# Minibinder substitutions against a protein NO VEIN C-terminal domain-containing protein

Target sequence: MAEQYFIDNYNKIDIFKGGDIEDARLFGDGYDFQVSLTQNIYLAEVKGIQENSGLFRLTNNEYNKAIEYKNDYIVTLVLNLKSKPRFLTIDNPIKNLIFEKRVYKQKETTEYHLKSKIS

Starting minibinder: DTEYFNVPYGDYIYAIETKRVDGGNTLTLNIKAVAFDGGIPVKSMRLTIPDIESDEEYRRALPEGVEELINYVMNVAEEDRRRRQ

In silico complex, binder last:
Amino acid sequence: MAEQYFIDNYNKIDIFKGGDIEDARLFGDGYDFQVSLTQNIYLAEVKGIQENSGLFRLTNNEYNKAIEYKNDYIVTLVLNLKSKPRFLTIDNPIKNLIFEKRVYKQKETTEYHLKSKIS
Amino acid sequence: DTEYFNVPYGDYIYAIETKRVDGGNTLTLNIKAVAFDGGIPVKSMRLTIPDIESDEEYRRALPEGVEELINYVMNVAEEDRRRRQ
């Protein structure tokens, strides 16, 4: 699973190396993990992509947290989950990616869908 | 240990920094797409390829990673272009 792979391997990612990981998945605060370094704190949102390309979405809470934390909010894609996984990290996804807002009236929810395929 | 590439294409310069770290077992690639009008990066992404087991594997992973990152950033840049009038 992508989240377990991140827990086991996050230290291999430059910006997270040496950090203390805290699991925030159950709090609904718009991110999966907090990674704390001596002089900085990052919020990581982990998305699994089974092959080497795909789309993903952010919930409304995730999108709003990304707006708030900017460069400290890190979308972390785990690519090639079934084979030799690798990480694609994008800080400040609001600035660095392009999302389409989708409002689901029947569910009273909002999501933000990546418009460009990551490949 | 660290290599730098500049690749002009379309409206952008792709500045790529690659590093071999963790005693050679991890390849990190950072790409910044900067508009030709200069200044700040328009798009930025980082690829981390862990568990490289040999120099031979590294030599294959480096050009593949560079191409992969360029393709990701180009897809985002193309969508940004479509939104412009």
């Amino acid at each position: 699973m992508a989240e377990q792979y991140f827990i086991d391997n996050y230290n291999k990612i430059d910006i997270f190396k040496g950090g203390d990981i805290e699991d925030a998945r159950l709090f609904g605060d718009g991110y999966d993990f907090q990674v704390s370094l001596t002089q900085n704190i990052y919020l990581a949102e982990v998305k699994g992509i089974q092959e080497n390309s795909g789309l993903f979405r952010l919930t409304n809470n995730e999108y709003n947290k990304a707006i708030e934390y900017k460069n400290d909010y890190i979308v972390t894609l785990v690519l090639n989950l079934k084979s030799k996984p690798r990480f694609l990290t994008i800080d400040n996804p609001i600035k660095n990616l392009i999302f389409e807002k989708r409002v689901y009236k029947q569910k009273e929810t909002t999501e933000y869908h990546l418009k460009s395929k990551i490949s | 240990d660290t290599e730098y590439f500049n690749v002009p294409y379309g409206d952008y310069i792709y500045a790529i920094e690659t590093k071999r770290v963790d005693g050679g077992n991890t390849l990190t690639l950072n790409i910044k797409a900067v508009a030709f009008d200069g200044g700040i990066p328009v798009k930025s992404m980082r690829l981390t390829i862990p568990d490289i087991e040999s120099d031979e594997e590294y030599r294959r992973a480096l050009p593949e990673g560079v191409e992969e990152l360029i393709n990701y950033v180009m897809n985002v840049a193309e969508e940004d272009r479509r939104r412009r009038q």

The target is a protein NO VEIN C-terminal domain-containing protein, or possibly one domain of it. The binder's fourth strand pairs with the target's strand at F87 and T89, while the binder's helix lies across target L79, L88, L97, I98 and I118. Target K12, K17, K84, R86 and K115 form salt bridges with acidic binder residues.

All structures and binding outcomes here are computed predictions, and none comes from an assay. Substitutions are in the binder, and each design is built on and compared with the current lead, initially the starting sequence.

## I16V and Y72R

With I16V and Y72R, predicted affinity falls sharply. No reliable bound structure emerges. In the lead, binder helix residue Y72 rests against target L79, L88, I118 and S119 and hydrogen bonds to the backbone of N52, whereas strand residue I16 has no lasting target contact. A charge on this largely hydrophobic patch is the likelier cause, though the substitutions are not separated.

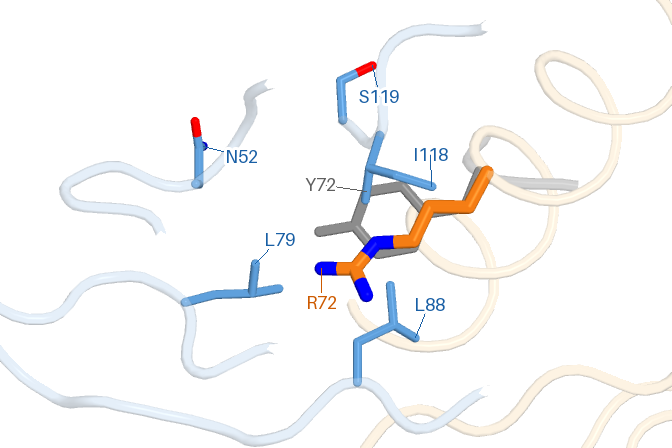
Y72R overlaid on the lead's pose near target N52, L79, L88 and I118, with the old side chain gray, the new one orange and target residues blue. Dashes in these pictures mark polar contacts in a single prediction; only those that persist from model to model count as bonds in the text.

## K43N and L47Y

Carrying K43N and L47Y, the binder is predicted to bind far less readily. Its placement becomes uncertain. Both positions lie on the pairing strand, where K43 meets target N96 and L47 sits against target R86 and L88. Tyrosine may be too bulky for the leucine's space, but either change could be responsible.

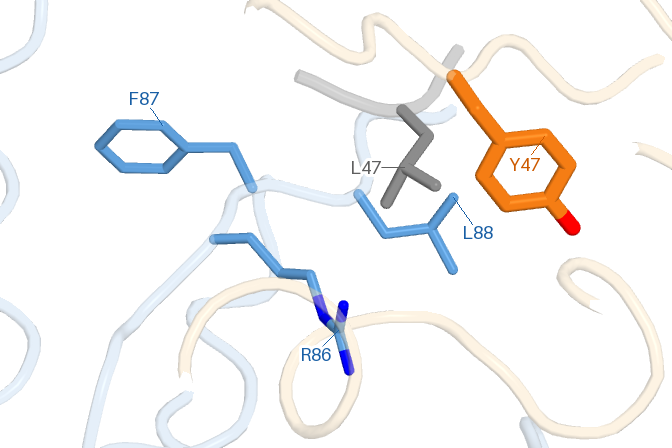
L47Y overlaid on the lead's pose beside target R86, F87 and L88.

## T26E and E57R

After T26E and E57R, the binder shows a large loss in computed affinity. The model cannot settle on a complex. Binder strand residue T26 only grazes target K12, while helix residue E57 forms a salt bridge with target K84. Arginine would turn that attraction into repulsion, a plausible but unisolated cause.

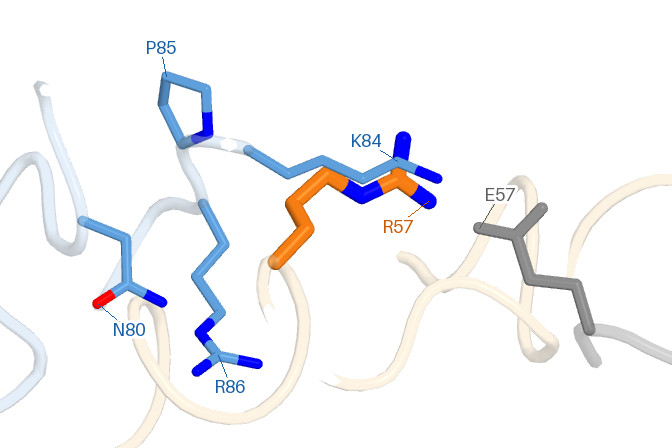
E57R overlaid on the lead's pose near target K84, P85 and R86.

## I40V

With I40V, predicted affinity drops steeply. No dependable pose is found. This binder loop residue has no persistent target contact and loses only a methyl group, so the contacts do not explain the result.

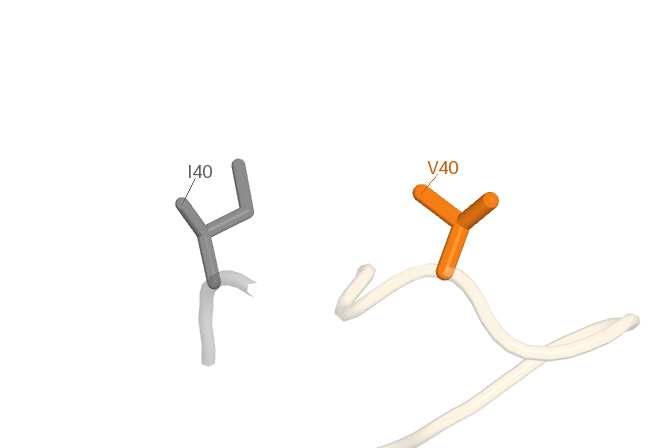
I40V overlaid on the lead's pose, with no target residue close enough to draw.

## P8L

Bearing P8L, the binder is expected to bind much less readily. Its position on the target is unresolved. P8 lies in the binder's first strand and makes no stable contact with the target. Losing proline's backbone constraint might disturb the fold, but the interface offers no explanation.

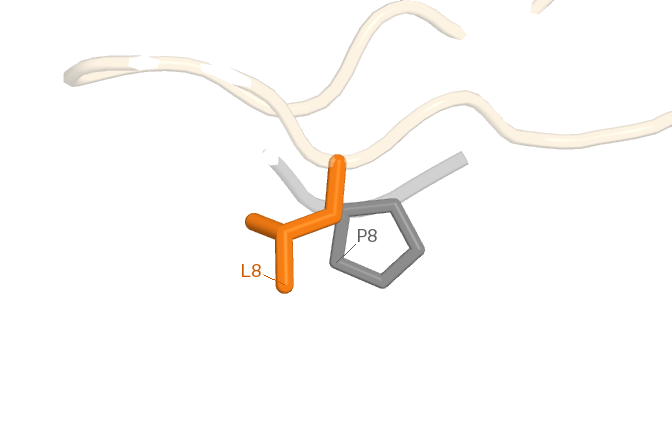
P8L overlaid on the lead's pose, with no target residue within drawing range.

## L47Y and R83E

After L47Y and R83E, modelled affinity is far below the lead's. There is no trustworthy complex to inspect. Binder helix residue R83 lies against target I98 and near the like charge of K115, so glutamate could ease a repulsion. Any benefit may be hidden by the tyrosine replacing L47 against target R86 and L88.

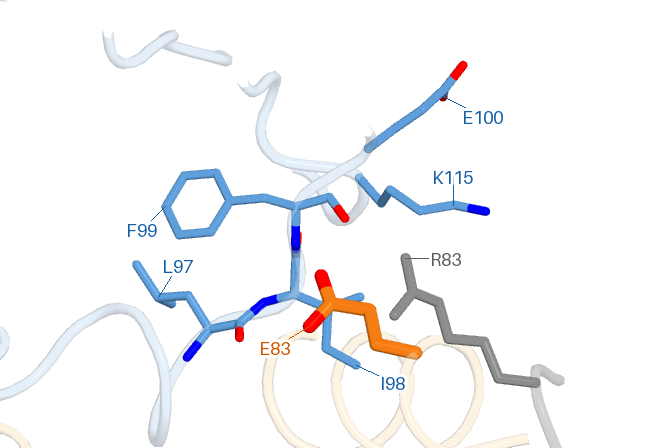
R83E overlaid on the lead's pose near target I98, E100 and K115.

## P41L and L47Y

With P41L and L47Y, predicted affinity falls heavily. The binding mode is again undefined. Binder loop residue P41 only brushes target K95. L47Y has now accompanied large losses with different partners, which suggests crowding at target R86 and L88, although it has not been tested alone.

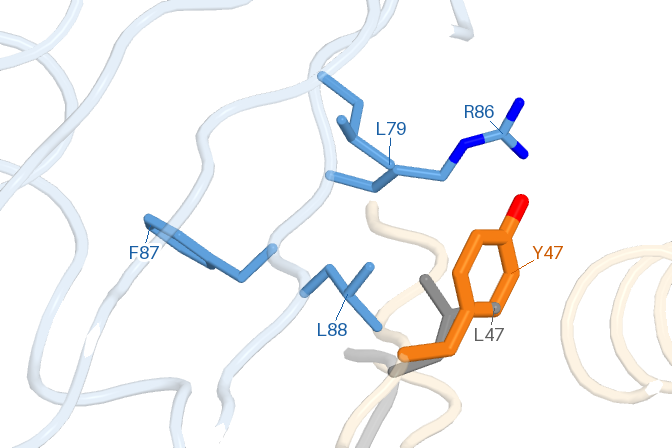
L47Y overlaid on the lead's pose among target L79, R86, F87 and L88.

## E68V

Carrying E68V, the binder is predicted to bind more readily. This helix position gives up a salt bridge with target R86 and instead nestles against target N52. Binder Y72 loses its contacts with target N52 and S119, and binder E79 loses its salt bridge with target K115. A small nonpolar side chain may suit the edge of the hydrophobic patch, though the contacts alone do not account for the gain. This design becomes the current lead.

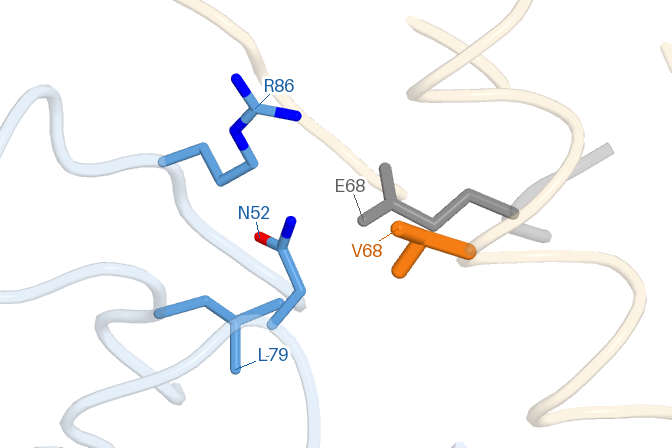
E68V beside target N52, L79 and R86.

## D22I and E57Y

After D22I and E57Y, the binder shows a large predicted loss in affinity. No convincing pose remains. In the lead, binder loop residue D22 pairs with target K17 and helix residue E57 with target K84. Neither replacement can form a salt bridge, which probably matters, but their shares of the loss are unknown.

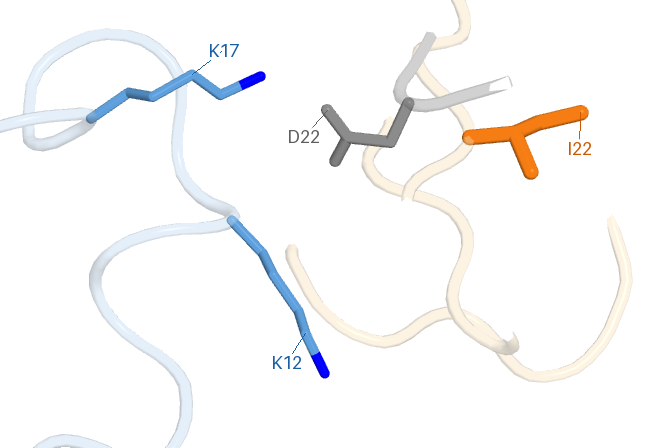
D22I overlaid on the lead's pose near target K12 and K17.

## Y72R

With Y72R alone, computed affinity falls sharply. The binder has no reliable placement. In the current lead, its Y72 ring rests on target L88, L97 and I118. This design isolates the substitution and supports the inference that the patch accommodates a charged side chain poorly.

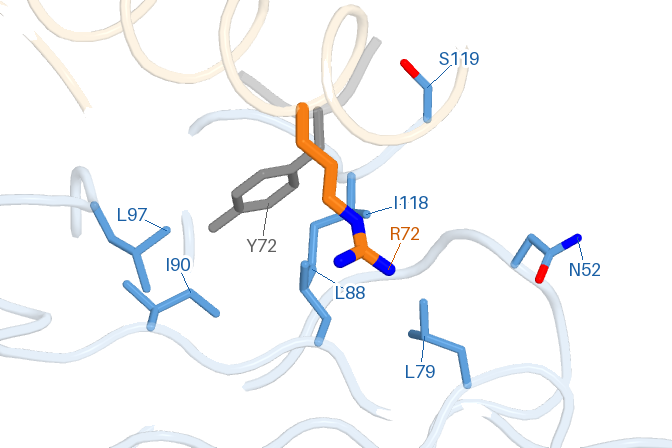
Y72R overlaid on the lead's pose among target L79, L88, L97 and I118.

## K43N and I52V

Bearing K43N and I52V, the binder is predicted to bind about as before. Binder N43 lacks the lysine's contact with target N96 and its hydrogen bond to the K95 backbone, while loop residue V52 newly grazes target K84. Binder S44 trades its hydrogen bond to target N96 for backbone pairing with D91, which may compensate, and binder R46 loses a salt bridge to target D14. This tolerance casts further suspicion on L47Y in the earlier pairing with K43N. The lead is unchanged.

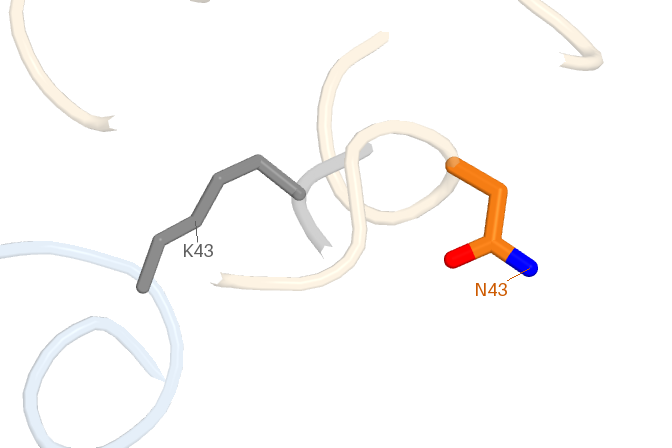
K43N with the old binder overlaid on the new pose and no target residue close enough to draw.

## Y72F

After Y72F, predicted affinity is on a par with the lead's. Phenylalanine keeps the contacts with target L88, L97 and I118 and also reaches L114 and K117. Set against the arginine result, this suggests that the ring matters more than the hydroxyl. The lead keeps tyrosine.

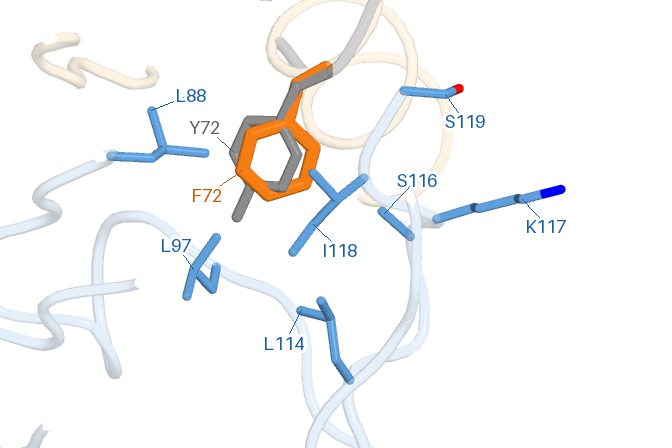
Y72F among target L88, L97, L114, K117 and I118.

## I40V on the E68V background

With I40V, modelled affinity stays roughly where it was. The loop position still has no lasting target contact, though binder R46 loses its salt bridge to target D14. The contacts do not explain why the same substitution was so costly in the starting design. It is not carried forward.

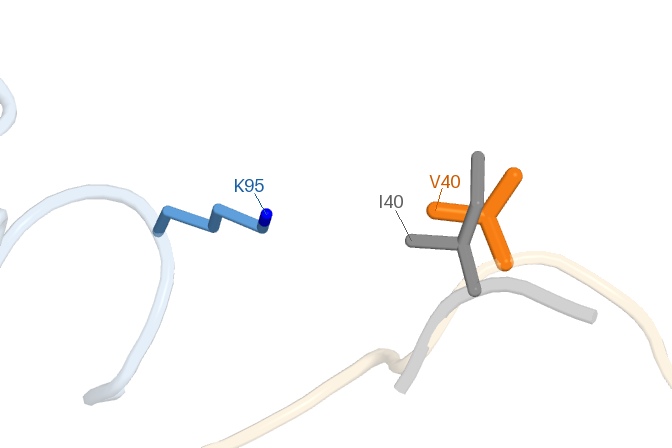
I40V near target K95.

## K43G

Carrying K43G, the binder is expected to bind much as before. Position 43 loses its contacts with target K95 and N96, and the links from binder S44 to target N96 and binder R46 to target D14 also go. The lysine side chain therefore appears dispensable in this background. The lead is unchanged.

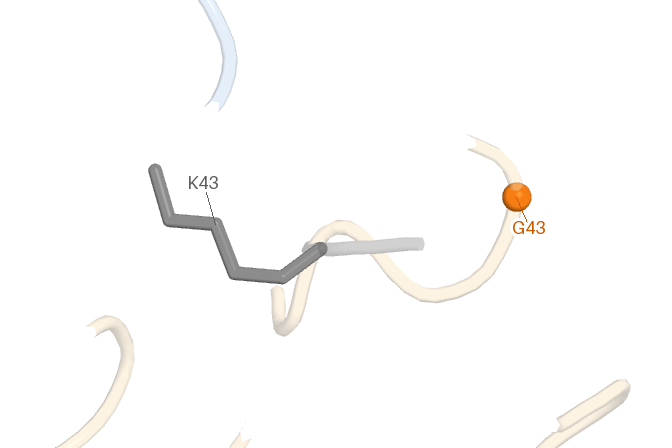
K43G with the old binder overlaid on the new pose and no target residue within drawing range.

## K43S and E79H

After K43S and E79H, the binder shows a clear loss in predicted affinity. Serine drops the contacts with target K95 and N96. On the binder's helix, H79 still touches target I98 but no longer K115, and R83 leaves target I98. Since asparagine and glycine are tolerated at 43, losing the acid near target K115 is the likelier cause, though it is not isolated.

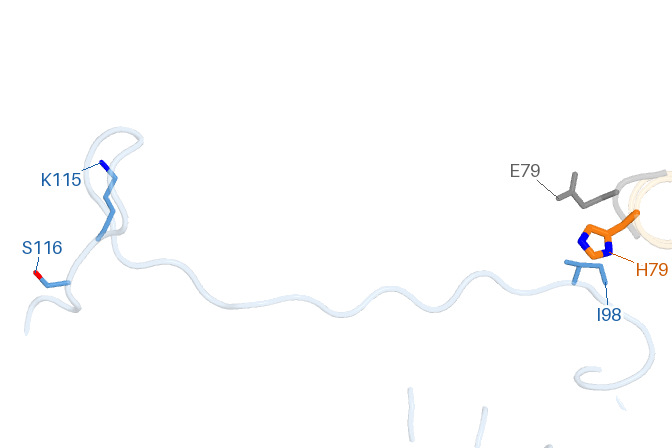
E79H beside target I98, K115 and S116.

## D80E

With D80E, computed affinity is essentially unchanged. Either acid at this binder helix position only skims target I98, so the extra methylene seems to add little. The lead keeps aspartate.

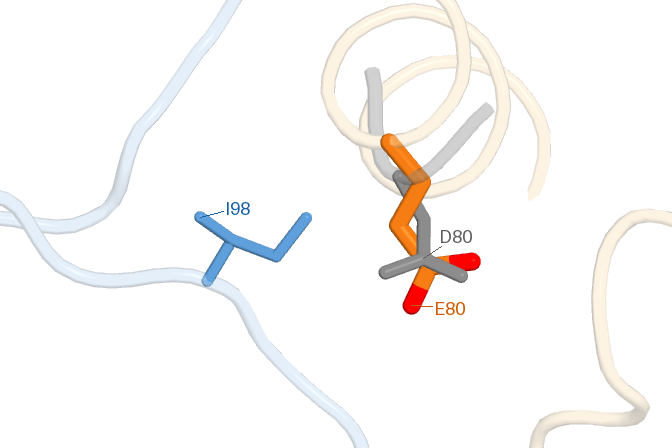
D80E near target I98.

## F36I and R83I

Bearing F36I and R83I, the binder is predicted to bind far more readily. Loop position 36 has no persistent target contact before or after. Binder I83 only lightly touches target I98 and K115, but the arginine's positive charge beside K115 is gone. Binder E79 regains its salt bridge with that lysine, and Y72 recovers its contacts with target N52 and S119, while V76 leaves target I98. Relief of repulsion is a reasonable explanation, although F36I may contribute through the binder's fold. Both substitutions join E68V in the current lead.

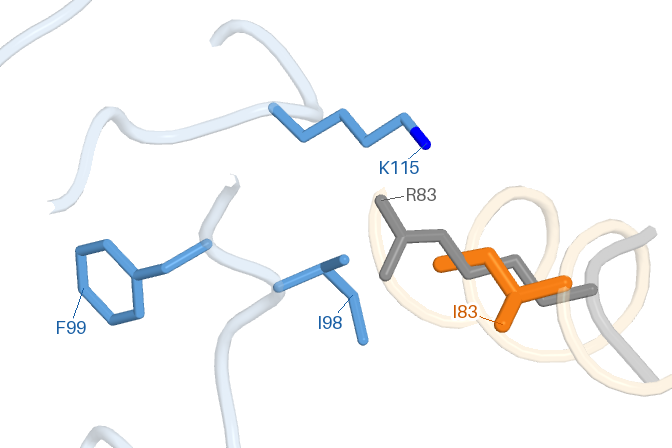
R83I near target I98, F99 and K115.

## K43P

After K43P, the binder shows a large predicted loss in affinity. Proline touches target N96 but lacks the hydrogen bond to the K95 backbone. Further away, binder K19 loses a salt bridge to target D14, P50 shifts from target R86 to K12, and Y72 loses its hydrogen bond to target N52. Because glycine was tolerated on the previous lead, proline's rigid backbone and missing amide hydrogen probably matter more than the loss of lysine, perhaps by distorting the pairing strand.

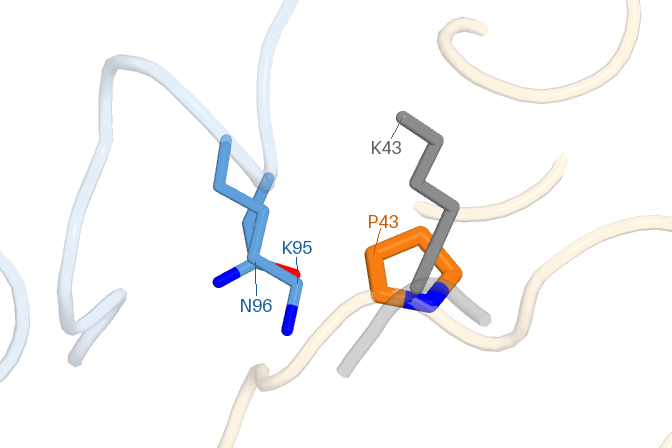
K43P beside target K95 and N96.

## The final design

The best design carries F36I, E68V and R83I. It has a confidently modelled interface and is predicted to bind far better than the starting minibinder.

Final sequence: DTEYFNVPYGDYIYAIETKRVDGGNTLTLNIKAVAIDGGIPVKSMRLTIPDIESDEEYRRALPEGVEVLINYVMNVAEEDRRIRQ

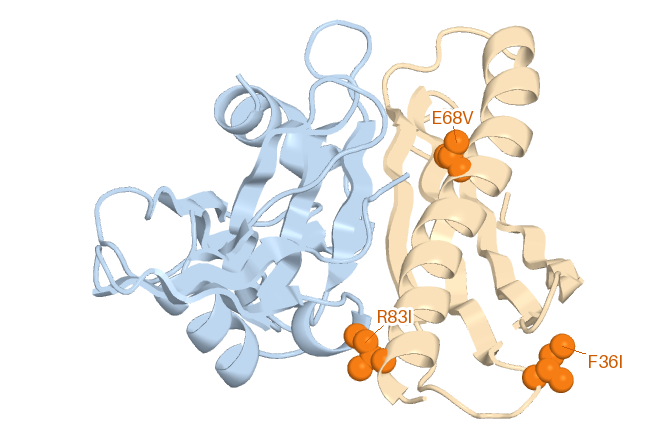
The whole final complex, with the target pale blue, the binder pale orange and side chains that differ from the start as orange spheres.

## What the target wants from a binder

The predictions favor an intact pairing strand, with binder R46 and T48 bonded through their backbones to target T89 and F87, and M45 and L47 covering target L88, I90 and R86. Leucine is the safer choice at 47, since every design with tyrosine there loses heavily. Position 43 can accept asparagine or glycine, but proline is disfavored.

On the binder's helix, the predictions favor an aromatic ring at 72, tyrosine or phenylalanine, against the patch around target L88 and I118, and strongly disfavor arginine. Valine is preferred to glutamate at 68, while either acid serves at 80.

Around the rim, the predictions favor keeping acids at binder 22, 57 and 79, facing target K17, K84 and K115, although each is only replaced alongside another substitution. In the final model, binder D51 and E64 likewise pair with target K12 and R86. Positive charge facing the target's lysines looks best avoided, and isoleucine at 83 is favored together with isoleucine at 36.